The target is a bacterial DUF503 domain-containing protein.

Target sequence: MMIGLLEIDLFSEQFHSLKEKRRLLSSLKERLKHKFNIAVVESAYQDLWQQAQLSVVSLGPNRSILENTFKQIEDFIFLNYALQISKINIRYF

Starting nanobody, with residues numbered sequentially along the chain: QVQLVESGGGLVQAGGSLRLSCAASGLTGIIRNAGWFRQAPGKEREFVAAIKSDGSTYYADSVKGRFTISRDNSKNTQYLQMNSLKPEDTAVYYCAALVTDRDNPGLAESYWGQGTQVTVSS

Computed backbone of the complex, before any changes:
């Protein structure tokens, strides 16, 4: 059994307030939790309008399954949100 | 630096067609997802179409049946064929790509083009 941590840095020049950012991130987090068996939080840049970091934790039987889950999450963000994915970091435990 | 450059925009009458192209240069990895977004004046940028590396395609409901996305991996170029254009399709169209790192396939980054204007007159 293995734990995976995915950290995703996001950017959008379209946000003009923290309220706009938080509304979009709330939607994204809820849709991710609905579609995937994960925990997700905003983990950095809470006070910046145009930047965010999401941290995602998932349990799986092996690294290959966790990699596939994280790939699907990255694809989901790309397909459903006009956000730039500026940095990704993945760790396994 | 990875750069995406759109071309093929312009002015067209309602019911007409346009083909947009997006060429990628400076790639350090593999394009996993390629896609198009658009932004009309005063509106938020919205998803239009995407194609994954396995050939799977995805479309916004508003363009389904009228637009076709494709890619030519040998040229690192993606295309958006837009048929039966409506005035509501008027927007700046942006190409986007999700590029997987060659050495660490779990790492990915998205890139965006500068946009090309599409204007559909009634």
């Amino acid at each position: 059994m293995m734990i995976g941590l995915l950290e995703i840095d996001l950017f959008s020049e379209q946000f003009h307030s923290l309220k706009e950012k938080r509304r979009l991130l709330s939607s994204l987090k809820e849709r991710l939790k609905h579609k995937f068996n994960i925990a997700v939080v905003e983990s950095a840049y809470q006070d910046l309008w145009q930047q965010a970091q999401l941290s995602v934790v998932s349990l799986g039987p092996n690294r290959s399954i966790l990699e596939n889950t994280f790939k699907q999450i990255e694809d989901f963000i790309f397909l459903n949100y006009a956000l730039q994915i500026s940095k990704i970091n993945i760790r396994y435990f | 630096q990875v750069q995406l450059v759109e071309s093929g925009g312009g002015l067209v009458q309602a019911g007409g067609s346009l083909r947009l192209s997006c060429a990628a240069s400076g790639l350090t990895g593999i394009i996993r997802n390629a896609g198009w977004f658009r932004q009309a004046p005063g509106k938020e940028r919205e998803f239009v179409a995407a194609i994954k590396s396995d050939g799977s395609t995805y479309y916004a409901d508003s363009v389904k049946g009228r637009f076709t996305i494709s890619r030519d991996n040998s040229k690192n170029t993606q295309y958006l064929q837009m048929n039966s254009l409506k005035p509501e399709d008027t927007a700046v169209y942006y190409c986007a790509a999700l590029v997987t790192d060659r050495d660490n396939p779990g790492l990915a980054e998205s890139y965006w083009g500068q946009g090309t204007q599409v204007t559909v007159s009634s």

The structures and binding effects described here may be plausible, but all are computed and none is measured.

What happens with K52I in the nanobody's CDR2? Predicted binding is stronger, and this candidate becomes the baseline. The lysine formed a salt bridge with the target's D75, whereas the isoleucine only packs against that residue. Meanwhile CDR3 adjusts: the binder's A108 gains a backbone hydrogen bond and packing with target I88, and its L107 moves from I88 to N89. The bridge from position 52 is evidently dispensable, and the benefit may come partly from this new backbone pairing.

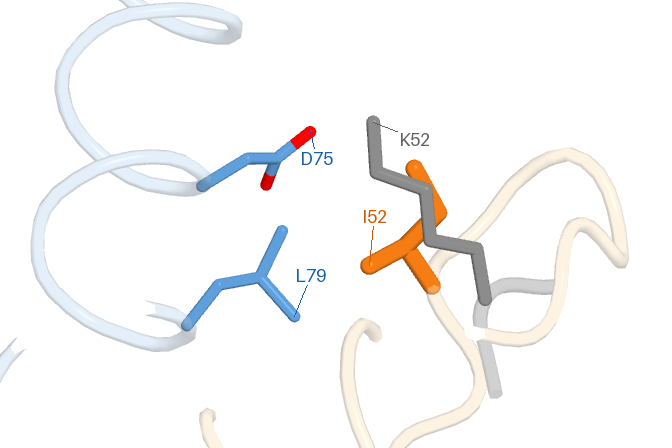
K52I beside target D75 and L79, with the old side chain in gray, the new one in orange and target residues in blue. Dashes in these pictures mark polar contacts in a single prediction; the description keeps to bonds found in a majority of the models.

Does an isoleucine also suit CDR1, as N33I? The candidate ranks about level with the baseline and is not kept. The binder's N33 hydrogen-bonds to target D75 and packs against F78. Isoleucine gives up the hydrogen bond but touches D75, F78 and L79, while the binder's A108 loses its hold on target I88. The gains and losses seem to cancel.

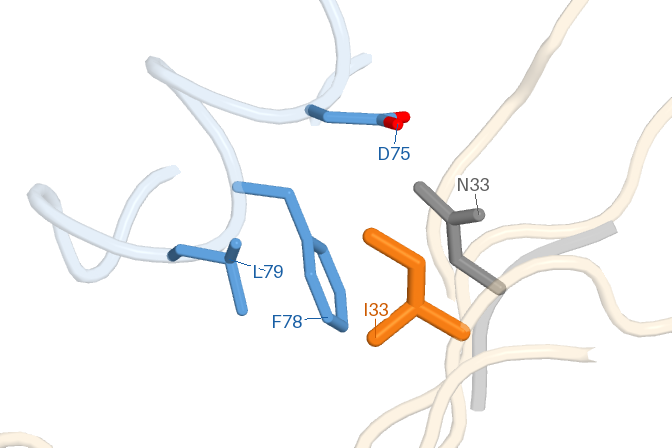
N33I with target D75, F78 and L79.

How about a positive charge there, with N33K? The calculation strongly disfavors it. The lysine forms salt bridges with target E74 and D75, which looks attractive, but the binder's neighboring R32 loses its own bridge to D75. The two positive side chains may be competing for one acidic patch.

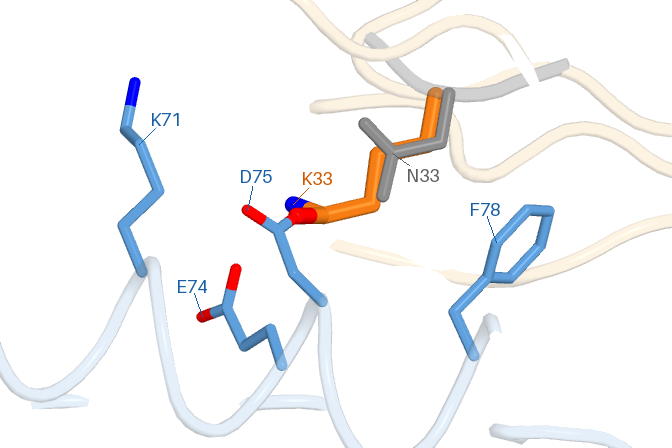
N33K with target K71, E74, D75 and F78.

What does the uncharged, flexible methionine of N33M do? Predicted binding is much weaker. Methionine touches target D75, F78 and L79, just as isoleucine did, and likewise cannot keep the asparagine's hydrogen bond. Farther off, the binder's W112 loses contact with target L83. These contacts hardly explain the gap between the two hydrophobic residues, though the longer chain may be harder to accommodate.

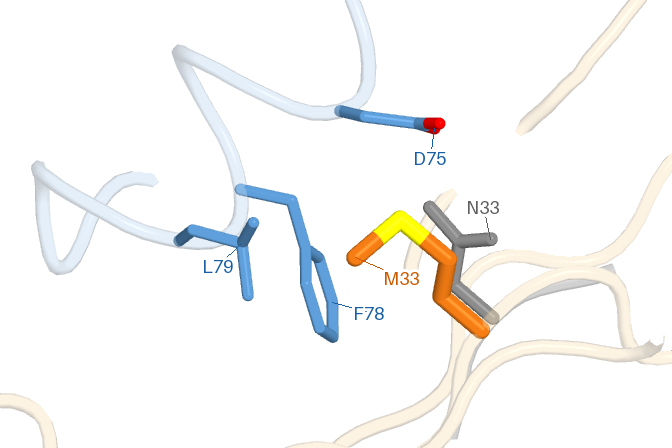
N33M with target D75, F78 and L79.

And if the side chain shrinks, with N33S? This candidate ranks worse. Serine keeps both the hydrogen bond to target D75 and the contact with F78, and the binder's S53 also bonds to D75. However, R32 again loses its salt bridge to that aspartate, which suggests that position 33 matters partly through its effect on its neighbor.

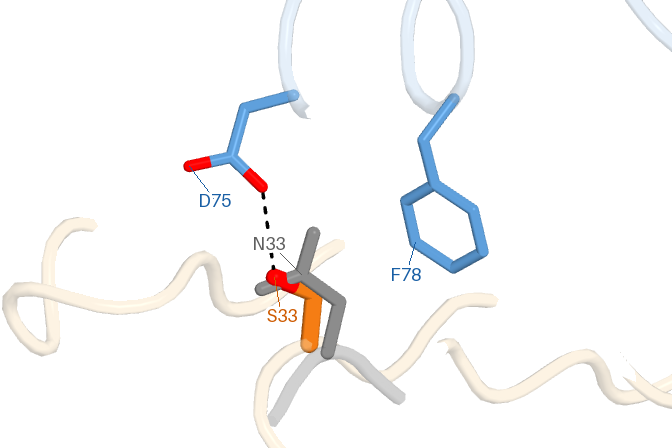
N33S with target D75 and F78.

What comes of A50I in CDR2? It ranks far worse. The alanine only grazes target F78 and L79, so a larger hydrophobic group might seem a natural way to reach them. Yet the candidate has no reliable modelled pose, so its contacts cannot be read. There may be too little room for a branched side chain.

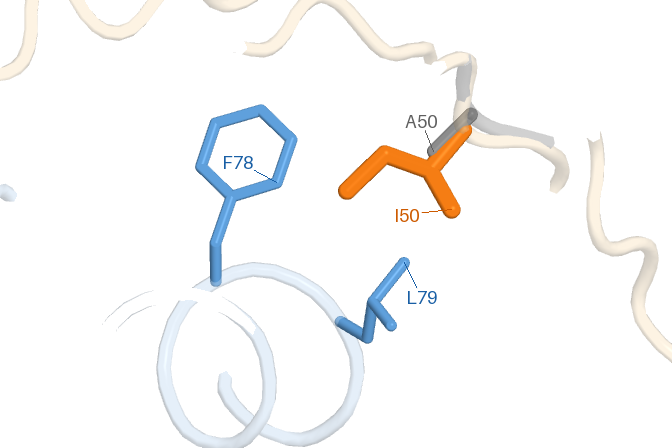
A50I overlaid on the baseline's pose, with target F78 and L79.

How does CDR3 respond to S110D? Predicted binding falls sharply. The binder's S110 pairs backbone to backbone with target I85, makes a further hydrogen bond to that residue's backbone and packs against it. With aspartate, the complex cannot be modelled with confidence. A likely reason is that a carboxylate cannot donate a hydrogen bond as a hydroxyl can, and is costly to bury against a strand.

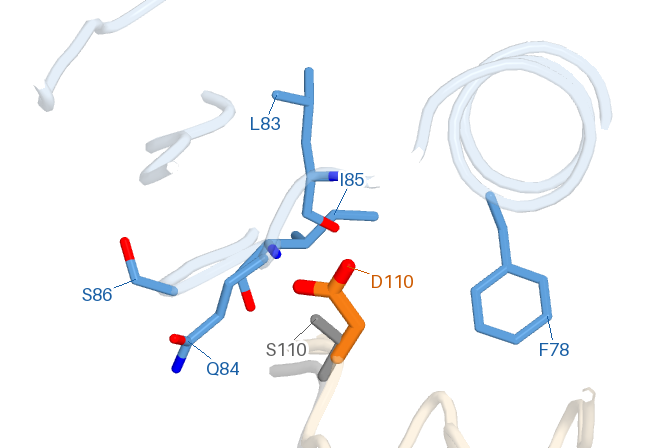
S110D overlaid on the baseline's pose, with target F78, L83, Q84, I85 and S86.

Where does A97R, near the start of CDR3, leave the design? The calculation disfavors it. Alanine has only a glancing contact with target F78, and arginine does no more. The change adds bulk and charge without finding a partner, but the contacts offer no clear cause for the decline.

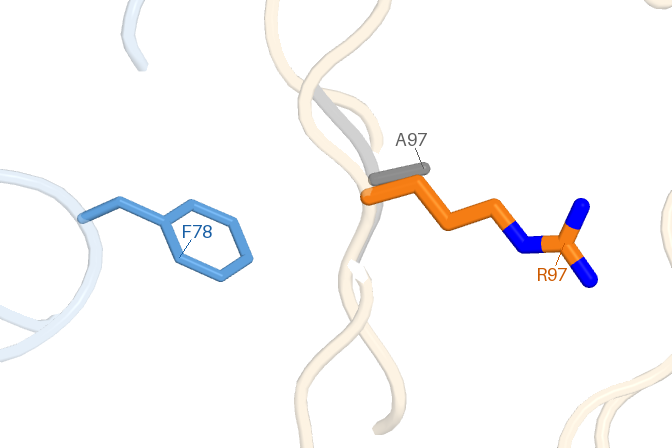
A97R with target F78.

What about G106N, farther along the same loop? The calculation favors it, and the baseline now carries K52I/G106N. The glycine already made a backbone hydrogen bond with target I90. Asparagine preserves that bond and adds packing against I90. Since glycine is unusually flexible, replacing it may also help hold the loop in the shape that pairs with the target's strand.

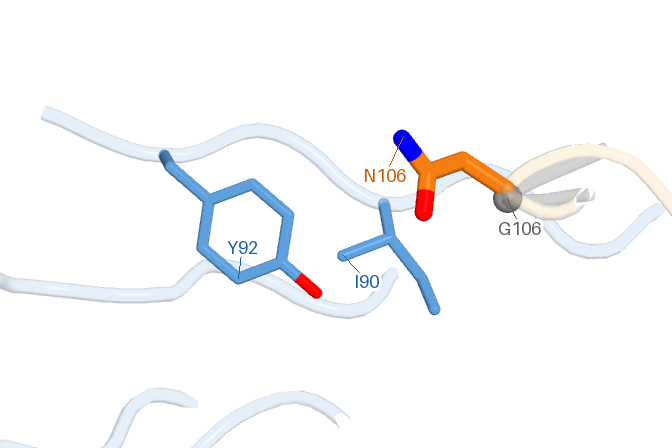
G106N with target I90 and Y92.

Can a ring stand in for the CDR1 asparagine, with N33H? Predicted binding is far weaker than the new baseline's. Histidine retains the hydrogen bond to target D75 and packs against D75 and F78. Around it, though, the binder's R32 loses its bridge to D75 and its packing on E74, and Q39 loses a hydrogen bond to target Q14. Extra packing elsewhere on F78 does not compensate. As with lysine and methionine, a side chain that reaches farther than asparagine seems a poor fit.

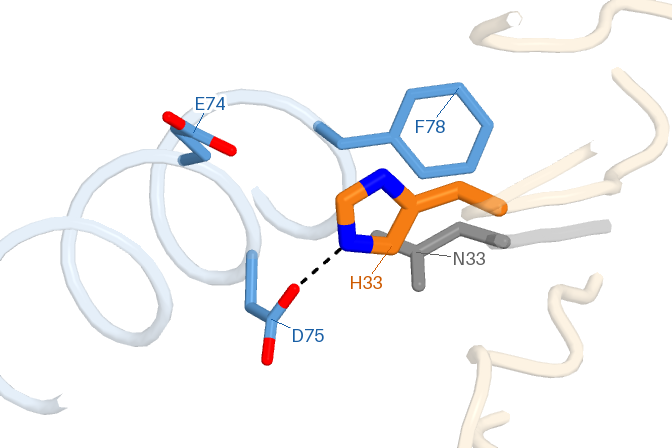
N33H with target E74, D75 and F78.

What does an aromatic residue do in CDR2, as A50Y? The candidate ranks far below the baseline. Unlike the barely engaged alanine, tyrosine packs against target F78 and L83 and hydrogen-bonds to the L83 backbone. But the whole pose shifts, bringing new hydrogen bonds to target E13 and H16 while breaking the binder's contacts from R32 to E74, F37 to A82 and Q39 to Q14. Taken with A50I, this suggests that bulk at position 50 pushes the nanobody out of its preferred seat.

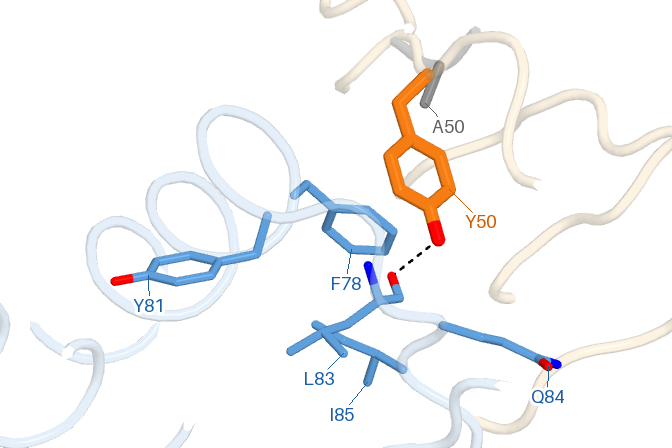
A50Y with target F78, Y81, L83, Q84 and I85, the previous binder overlaid on the new pose.

Is G35L, at the end of CDR1, tolerated? It is heavily disfavored by the calculation. The binder's glycine sits just within reach of target F78, and with leucine no dependable pose emerges. The lack of a side chain may be what leaves space for the target's aromatic ring.

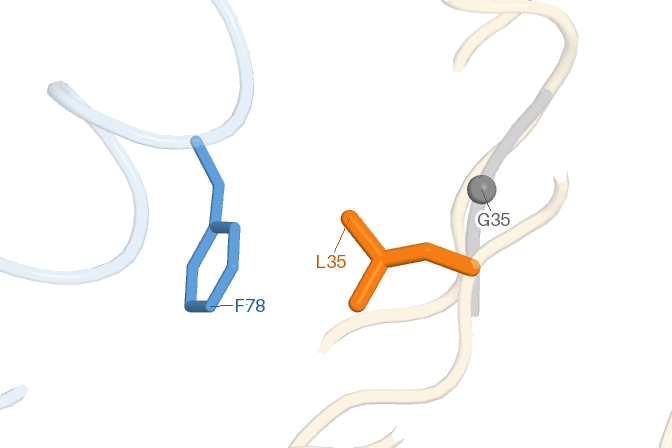
G35L with target F78.

What follows from L107S in CDR3? Predicted binding weakens. The leucine packs against target N89, while the serine loses that contact and only brushes I88. The larger, nonpolar side chain probably covers the target's strand in a way that a small hydroxyl cannot.

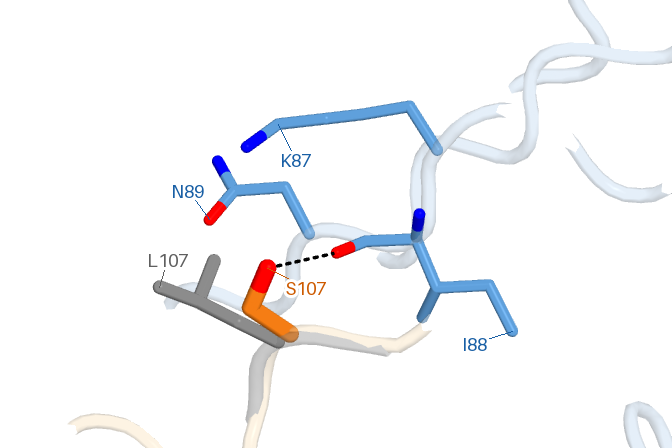
L107S with target K87, I88 and N89.

How does Y58V in CDR2 fare? It ranks better and joins K52I/G106N in the baseline. Valine packs against target L79, as tyrosine did, with a much smaller side chain. The binder's S53 now touches target K71 and hydrogen-bonds to D75 through both its backbone and its side chain. Some contacts go, including the bond from the binder's Q39 to target Q14 and the packing of its F37 on A82. Removing the ring plausibly lets CDR2 settle closer to the target's helix.

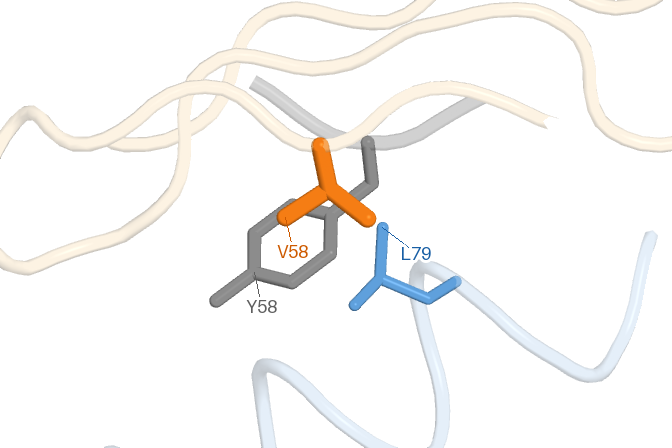
Y58V with target L79.

What if CDR1 gives up a charge, with R32N? Predicted binding is much weaker. In the baseline, the binder's R32 forms salt bridges with target E74 and D75. Asparagine is polar but neutral and considerably shorter, and the candidate cannot be placed on the target with any confidence. The arginine's charge, reach or both appear to anchor the loop.

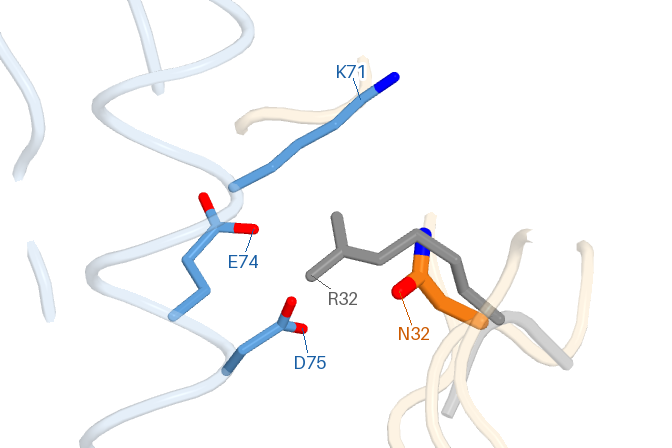
R32N overlaid on the baseline's pose, with target K71, E74 and D75.

And if that charge is reversed, with R32E? This candidate also ranks far worse, again without a trustworthy pose. In the baseline arrangement, glutamate would face target E74 and D75, replacing attraction with repulsion. Since the neutral substitution also fares badly, losing the arginine may be enough to account for the result.

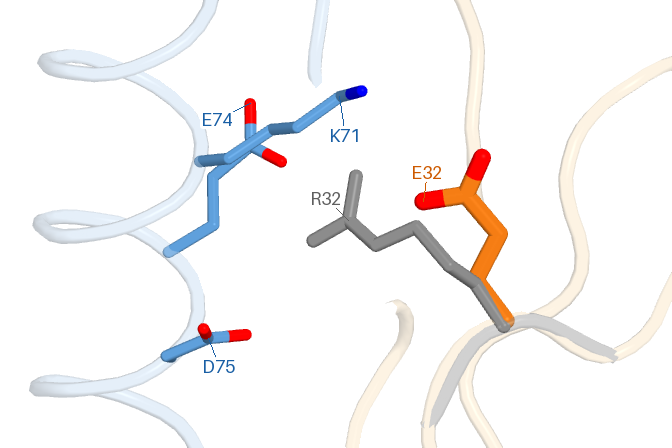
R32E overlaid on the baseline's pose, with target K71, E74 and D75.

The best design overall is K52I/G106N/Y58V. It ranks far better than the starting nanobody, and its interface is modelled with confidence.

Final sequence: QVQLVESGGGLVQAGGSLRLSCAASGLTGIIRNAGWFRQAPGKEREFVAAIISDGSTVYADSVKGRFTISRDNSKNTQYLQMNSLKPEDTAVYYCAALVTDRDNPNLAESYWGQGTQVTVSS

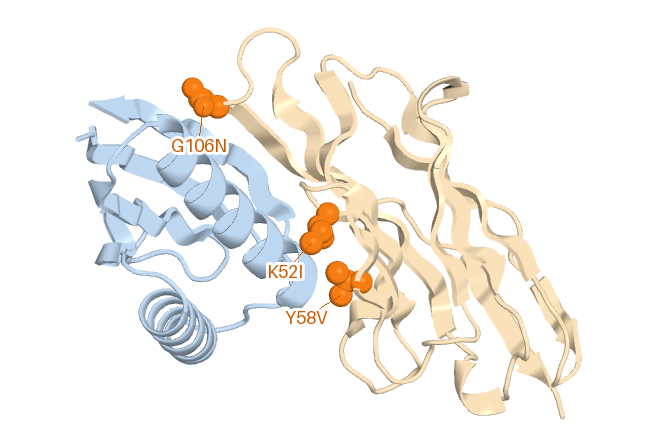
The final complex, with the target in pale blue, the binder in pale orange and the side chains that differ from the start as orange spheres.

So what does this target want from a binder? On its helix, the predictions favor a long, positive side chain at binder position 32 to meet E74 and D75, supported by hydrogen bonds to D75 from N33 and S53. Position 33 does best when compact, with asparagine and isoleucine about equal. The target's F78 and L79 suit hydrophobic cover: the binder's A96 and L98 meet F78, while F47, I52 and V58 meet L79.

Along the target's strand, the predictions favor backbone pairing with CDR3, where N106 meets I90, A108 meets I88 and S110 meets I85. They prefer asparagine to glycine at 106, leucine to serine at 107 and serine to aspartate at 110. Next to this stretch, the binder's W112 rests on target A82, L83 and Q84.

The changes to avoid, according to the calculation, are removing or reversing the charge at binder position 32, placing lysine, methionine, histidine or serine at 33, adding bulk at 35 or 50, and introducing arginine at 97 or aspartate at 110. Here a new contact is predicted to be of little use when it unsettles the salt bridges from R32 or the overall pose.